# Designing a minibinder against a Lentzea thioredoxin

An exposed tryptophan, just ahead of a closely spaced pair of cysteines, is the landmark of this site on a thiol-disulfide isomerase or thioredoxin from Lentzea. Nothing here was tested at the bench: all structures and effects on binding are computed predictions.

Target: MRVLGLLLGILLLAGCAEKAPAPEKFQFTAKTLEGAEFRGDKLVGQPAVLWFWTPWCPACNAEAKTVEALAKRHGKVQFVGVAAEDQLDAMRKFVSDHRMSAFPHLADLDGAVWKRFGVTAQPTFAFVGTDGSVELLTGSPTEEQLDQRVSSLVPKT

Starting binder: MEDIEEARREFRRLMKKLRRYAREIDDDDWDERRELRLVFRDLYYLFYGLDREAAYEVYLVRRTADKKTVFKYMDRWEREFERLIRERRRRYYQ

Predicted starting complex, target first:
Amino acid sequence: MRVLGLLLGILLLAGCAEKAPAPEKFQFTAKTLEGAEFRGDKLVGQPAVLWFWTPWCPACNAEAKTVEALAKRHGKVQFVGVAAEDQLDAMRKFVSDHRMSAFPHLADLDGAVWKRFGVTAQPTFAFVGTDGSVELLTGSPTEEQLDQRVSSLVPKT
Amino acid sequence: MEDIEEARREFRRLMKKLRRYAREIDDDDWDERRELRLVFRDLYYLFYGLDREAAYEVYLVRRTADKKTVFKYMDRWEREFERLIRERRRRYYQ
């Protein structure tokens, strides 16, 4: 007498393992200043720097050129600006006035991205490791300090 | 003249909000800290049109959690605002 049917149930479990979802901190969407969708999960798996700024912030205006230069110099690191606490037209004017074209900027009009990262003051940098670790630095570090910190995000080979 | 009276109304509104938040704020509440930052932003813009040094002082104070320090600067800003408005009126009628 044949024993049939015991092996069919095992085949339903042969699917590939699904990729683990991004950490909750990165499970968000936002709009860029141009209105394009930005997915937070793009920040995981590669080193990233988030730069939290506002148009009304004197220190943000003073360091904008430095951040642009760092983004151009560190091609292995994703840079993303996160603008808040003003109107969209003021955010766009800031980017235009400083000729910032090296990386996208998010329009965080309701502060949801700032809140998600625990940002309480501008300017703030978030240094995102490839493992999804996040270190916040509030204030205005020197270009040398920023350059060294950004370089340290890239894993040694 | 209309701009002067509008500026006075806005200043009084902002100072009332600032006093309320400074008295009642929980330093660990992110949403309350944000509301306080928005008051400082609006106060910064108000002073920026009158006295850029006063505006920069508002910017520097924005991060303090110390209620005593905030109330001290509020007293200073009230005196400074009244001085600036009197100065603007004097120049307007010259």

The 94-residue binder met this mostly loop-built site with its second helix (contacts from positions 30 to 45) and third helix (56 to 63). Each round was built on the running best and compared with it.

## Round 1: R37L/Y45M/R62I

Binder R37 had a salt bridge to target E85 and a hydrogen bond to the T120 backbone. Binder Y45 and R62 both lay against target W56, bonding to D86 and the Q122 backbone respectively. Replacing them was predicted to weaken binding. L37 kept only packing on T120, M45 grazed W56, and I62 had no lasting contact. Hydrophobic side chains probably could not make up for the lost polar links.

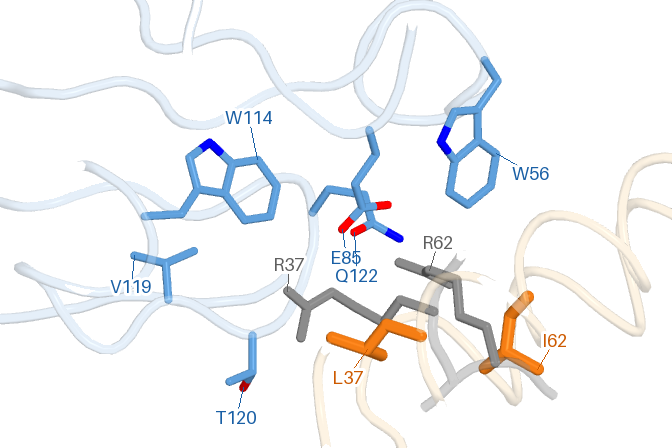
R37L and R62I near target W56, E85, T120 and Q122, with old side chains gray, new ones orange and target residues blue. Each close-up shows one of several predicted models, with close polar atoms joined by dashes; the text counts only contacts that most of the models share.

## Round 2: R34L/Y59W/K72M

Binder R34 brushed the target's L109–G111 loop, Y59 rested on target W56, C57 and P58, and K72 was off the interface. The model predicted weaker binding. W59 kept the tyrosine's partners and added Q122, L34 skimmed E85, and M72 stayed clear. These contacts do not explain the loss.

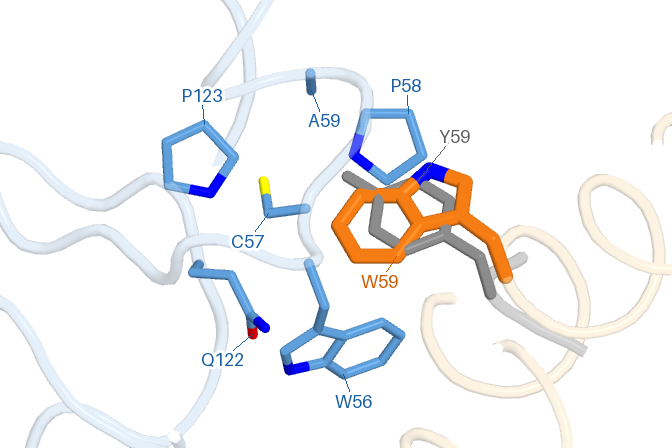
Y59W beside target W56, C57, P58 and Q122.

## Round 3: W30Y/Y59W/R63Q

Binder W30 packed against target G111, W114 and K115 and bonded to the V119 backbone. Y59 covered target W56–P58, and R63 touched A121. Together the changes were predicted to strengthen binding, and this became the running best.

Y30 lay along target K115 and G118–T120, hydrogen-bonding to the backbone of K115 and V119. W59 extended to target A59, and Q63 added a bond to the Q122 backbone. Binder R62 switched from that backbone to T120's and formed a salt bridge with E85. Better pairing with exposed backbone may have helped, though no change was isolated, and Y59W had also appeared in round 2.

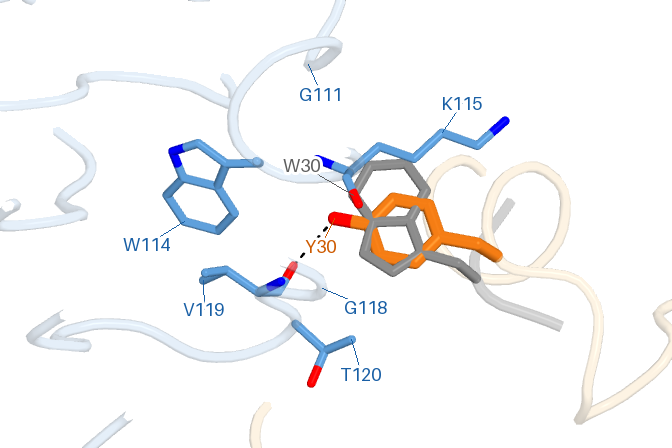
W30Y among target W114, K115, G118, V119 and T120.

## Round 4: Y44I/W59H/R62M

Binder Y44 spanned target W56 and P58, W59 covered W56–A59, and R62 contacted W56, E85 and T120. Predicted binding weakened sharply. I44 lost P58, H59 lost W56 and A59, and M62 kept only W56. The smaller side chains at 44 and 59 likely left this ridge poorly covered.

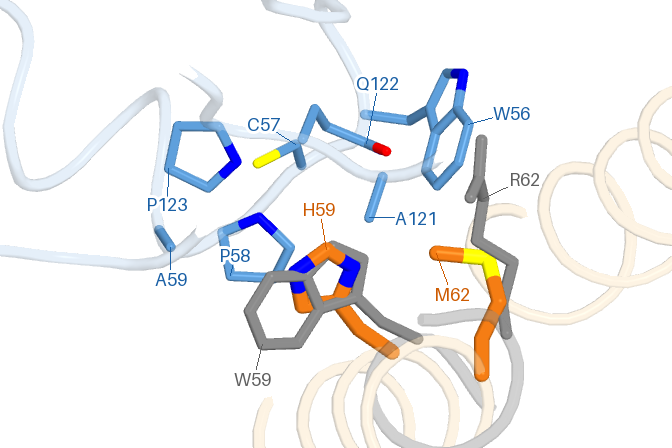
W59H and R62M near target W56, C57, P58 and A59.

## Round 5: Y30D/Y56L/R62V

Binder Y30 lined target K115 and G118–T120, binder Y56 touched P58, and R62 reached W56, E85 and T120. This set was predicted to weaken binding greatly. D30 touched only K115, L56 lost the target, and V62 retained just W56. Even beside a lysine, aspartate seemed too short to replace the tyrosine.

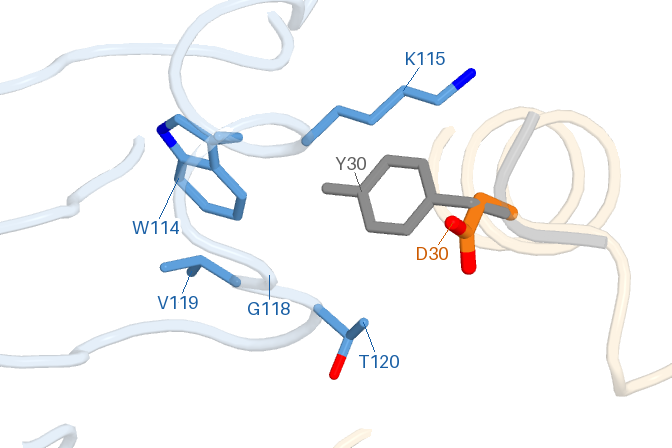
Y30D beside target K115, G118, V119 and T120.

## Round 6: R41W/Y44I/R62M

Binder R41, Y44 and R62 all leaned on target W56, with R41 also bonding to the E85 backbone, Y44 touching P58, and R62 reaching E85 and T120. Much weaker binding was predicted. The model could not place the variant reliably, so its contacts are unknown. Rebuilding so much of the tryptophan's surroundings may have spoiled the fit.

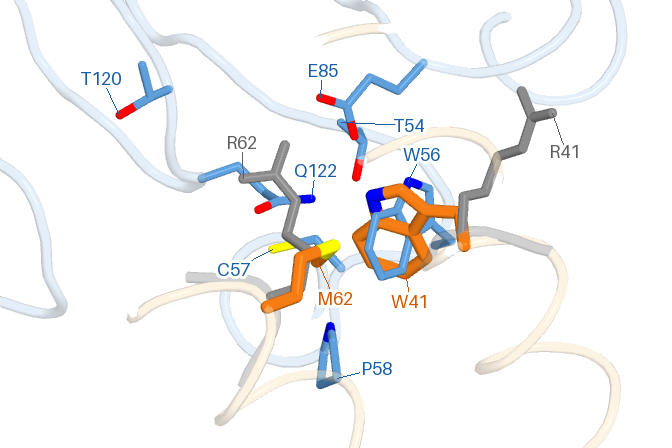
R41W and R62M near target W56, E85 and T120, with the variant overlaid on the earlier design's pose.

## Round 7: Y30H/R62K/Q63N

Binder Y30 bonded to the backbone of target K115 and V119, R62 paired with E85, and Q63 contacted A121 and the Q122 backbone. The changes were predicted to weaken binding substantially. H30 kept the V119 bond but lost the K115 bond and its packing on G118–T120. K62 bonded to Q122 in place of E85 and T120, and N63 made only glancing contact. Each replacement was shorter, so reach may have been the problem.

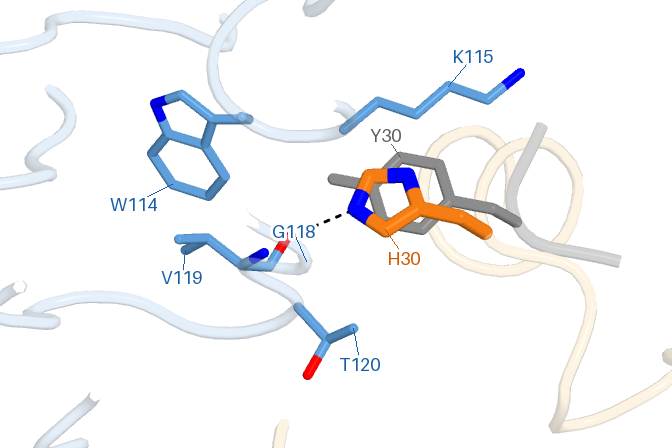
Y30H near target K115, G118, V119 and T120.

## Round 8: Y30F/R41Q/Y44V

Binder Y30 held the target's K115–T120 stretch, R41 linked W56 with the E85 backbone, and Y44 covered W56 and P58. The prediction was a large loss of binding strength, and no trustworthy pose emerged. Removing a hydroxyl at one end of the helix and bulk at the other plausibly loosened both.

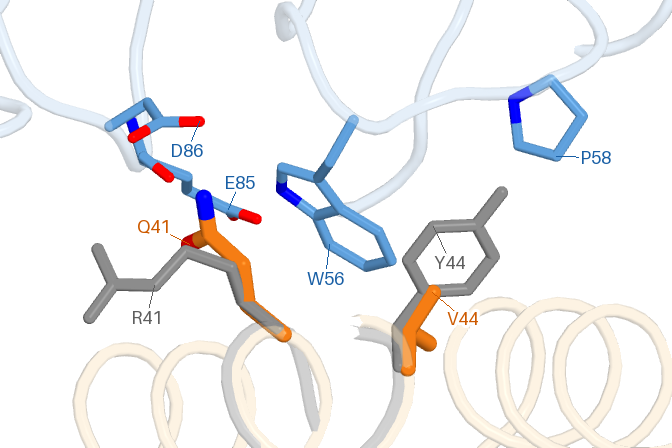
R41Q and Y44V near target W56, P58 and E85, with the variant superimposed on the earlier design's pose.

## Round 9: D31E/R37E/R41N

Binder D31 formed a salt bridge with target K115, R37 formed one with E85, and R41 contacted W56 and the E85 backbone. Binding was predicted to be far weaker. The pose was too uncertain to read, but putting an acid near target E85 and D86 while removing the arginines probably created repulsion.

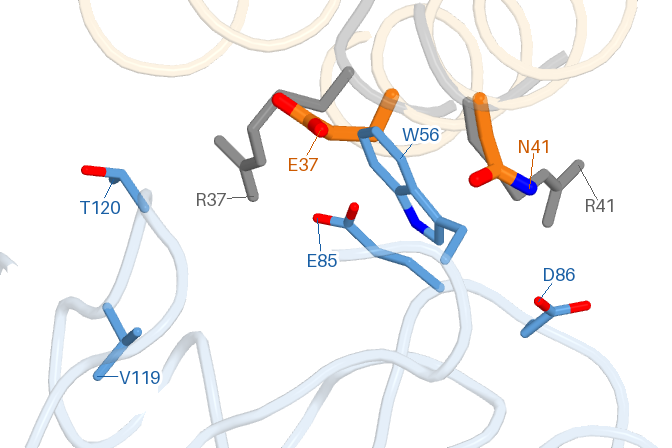
R37E and R41N near target W56, E85 and D86, with the variant set onto the earlier design's pose.

## Round 10: Y30F/Y56F/W59F

Binder Y30 packed along and bonded to the target's K115–T120 stretch, while Y56 touched P58 and W59 covered target W56–A59. Making them all phenylalanine was predicted to weaken binding markedly. Every packing partner was retained, and F30 even added W114, but its backbone hydrogen bonds vanished. That points to the hydroxyl of Y30, although the other changes may have contributed.

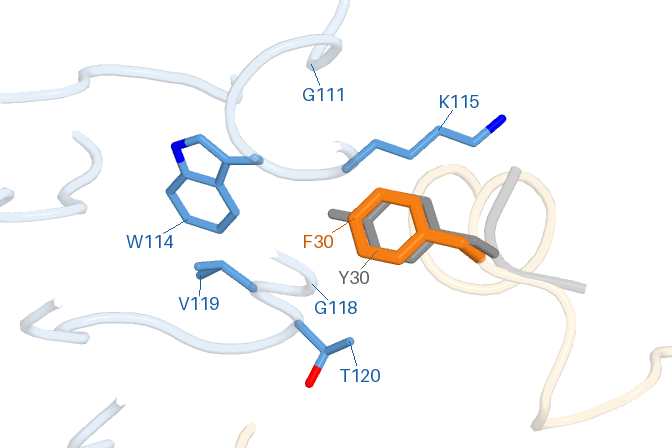
Y30F among target W114, K115, G118, V119 and T120.

## Round 11: R62A/W77F/R89K

Binder R62 touched target W56, paired with E85 and bonded to the T120 backbone. W77 and R89, on the binder's fourth helix, had no persistent target contact. The model predicted stronger binding, making this the running best.

A62 still touched W56, while F77 and K89 stayed off the interface, so the contacts offer no clear explanation. Alanine may have eased crowding or favored the helix, or the distant changes may have helped the fold. The salt bridge from position 62 was apparently dispensable, which cautions against blaming earlier losses on its removal.

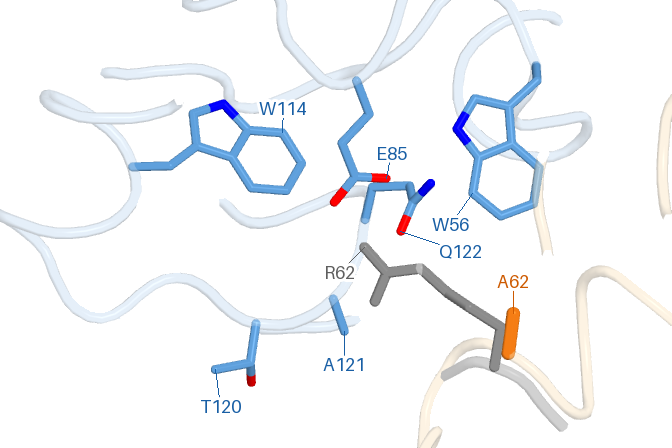
R62A near target W56, E85 and T120.

## Round 12: Y30W/R34L/Q63R

Binder Y30, R34 and Q63 all bonded to target backbone: Y30 at K115 and V119, R34 at L109, and Q63 at Q122. This combination was predicted to weaken binding. W30 returned to G111, W114 and K115, keeping only the V119 bond. L34 settled against E85, and R63 hardly touched the target. The lost backbone bonds are a likely cause, consistent with round 3.

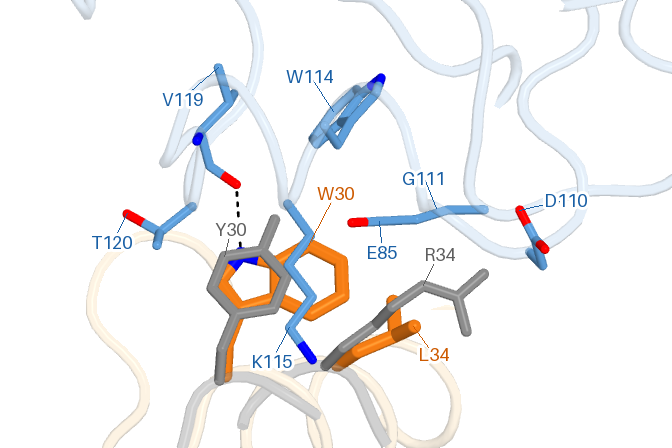
Y30W and R34L near target E85, G111, W114, K115 and V119.

## Round 13: R37L/W59Y/Q63N

Binder R37 held target E85 and the T120 backbone, W59 covered W56–A59, and Q63 bonded to the Q122 backbone. Predicted binding fell steeply. Y59 kept the packing partners, and both it and N63 bonded to Q122, but L37 merely packed against E85 and T120. Binder A62 also lost target W56. As in round 1, removing the charge and hydrogen bonding at 37 is a plausible cause.

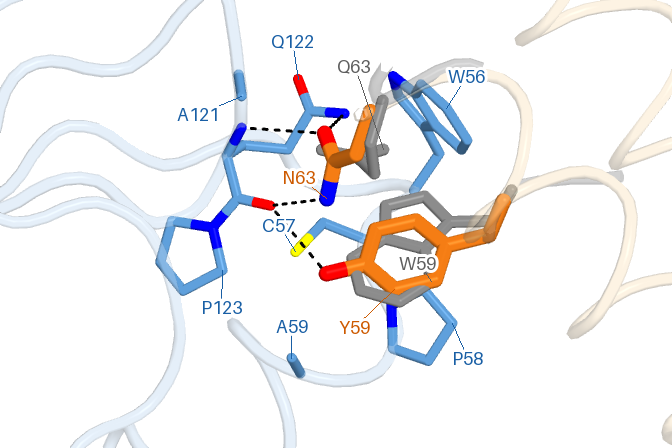
W59Y and Q63N near target W56, P58, A121 and Q122.

## Round 14: R34P/R41D/Y44W

Binder R34 and R41 bonded to the backbone of target L109 and E85 respectively, and R41 and Y44 flanked W56. These changes were predicted to weaken binding severely, leaving no dependable pose. Proline could have disrupted the binder's helix, and aspartate would have faced an acidic loop. The effect of Y44W cannot be separated from theirs.

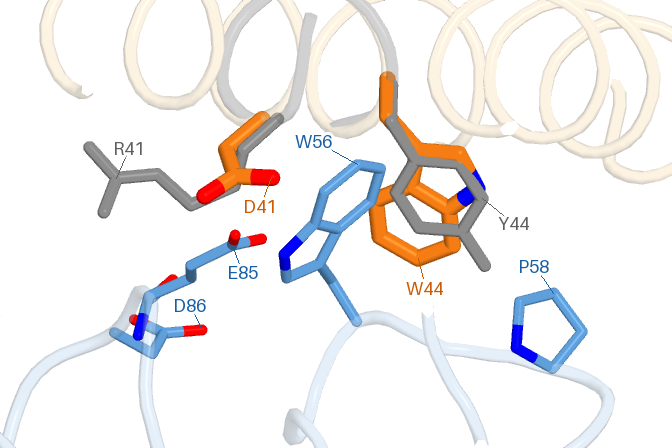
Y44W and R41D near target W56, P58, E85 and D86, with the variant overlaid on the earlier design's pose.

## Round 15: L38F/R41H/Y45F

Binder L38 rested on target E85, while R41 and Y45 packed on W56 and bonded to the E85 backbone and D86 respectively. Considerably weaker binding was predicted. F38 still touched E85, and H41 and F45 still touched W56, but the hydrogen bonds were gone. Packing alone seemed insufficient beside this acidic loop.

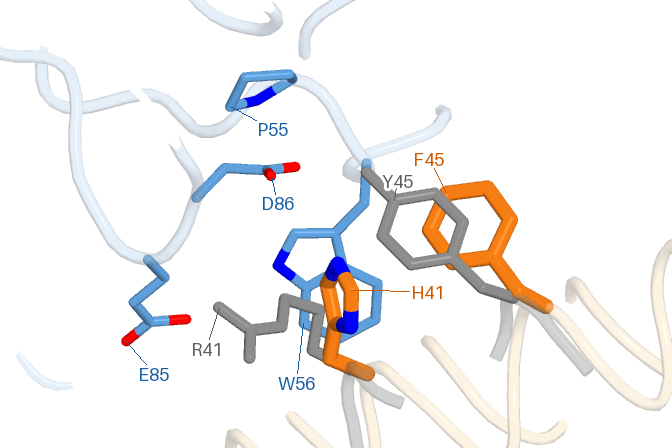
R41H and Y45F near target W56, E85 and D86.

## The best design and what the target wants

The round 11 design was the best overall, carrying W30Y/Y59W/R62A/R63Q/W77F/R89K. It had a confidently modelled interface and was predicted to bind much more strongly than the start.

Final binder: MEDIEEARREFRRLMKKLRRYAREIDDDDYDERRELRLVFRDLYYLFYGLDREAAYEVWLVAQTADKKTVFKYMDRFEREFERLIRERKRRYYQ

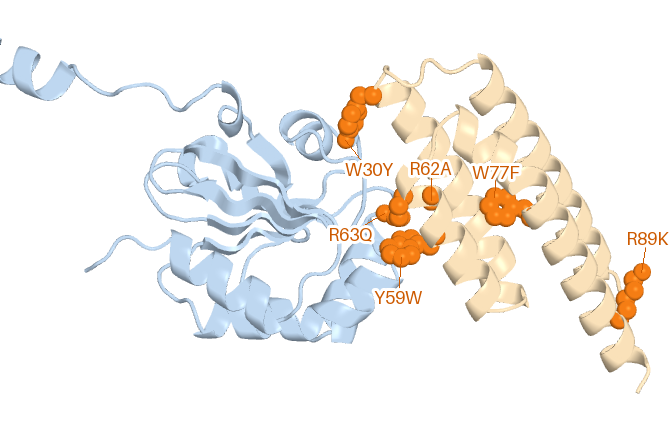
The final complex, with the target pale blue, the binder pale orange and side chains that differ from the start as orange spheres.

Because changes always came in groups, preferences at individual positions are inferences. The predictions favor aromatic cover for the target's W56–A59 ridge, from binder Y44, Y56 and W59. Binder position 62 also touches this ridge, and alanine was enough there.

At the target's acidic E85–D86 loop, they favor side chains that both pack and donate hydrogen bonds: binder R37 for the E85 salt bridge, R41 for its backbone, and Y45 for D86, with L38 packing alongside. Every variant that replaced R41 was predicted to bind far more weakly.

Elsewhere they favor pairing with exposed target backbone, using binder Y30 for K115 and V119, R34 for L109, and Q63 for Q122. Binder D31 complements the charge of target K115.

The predictions argue against acids facing E85 and D86, proline within the binding helix, smaller side chains at binder positions 44 and 59, and hydrophobic replacements that keep the packing but give up hydrogen bonds to the target's loops.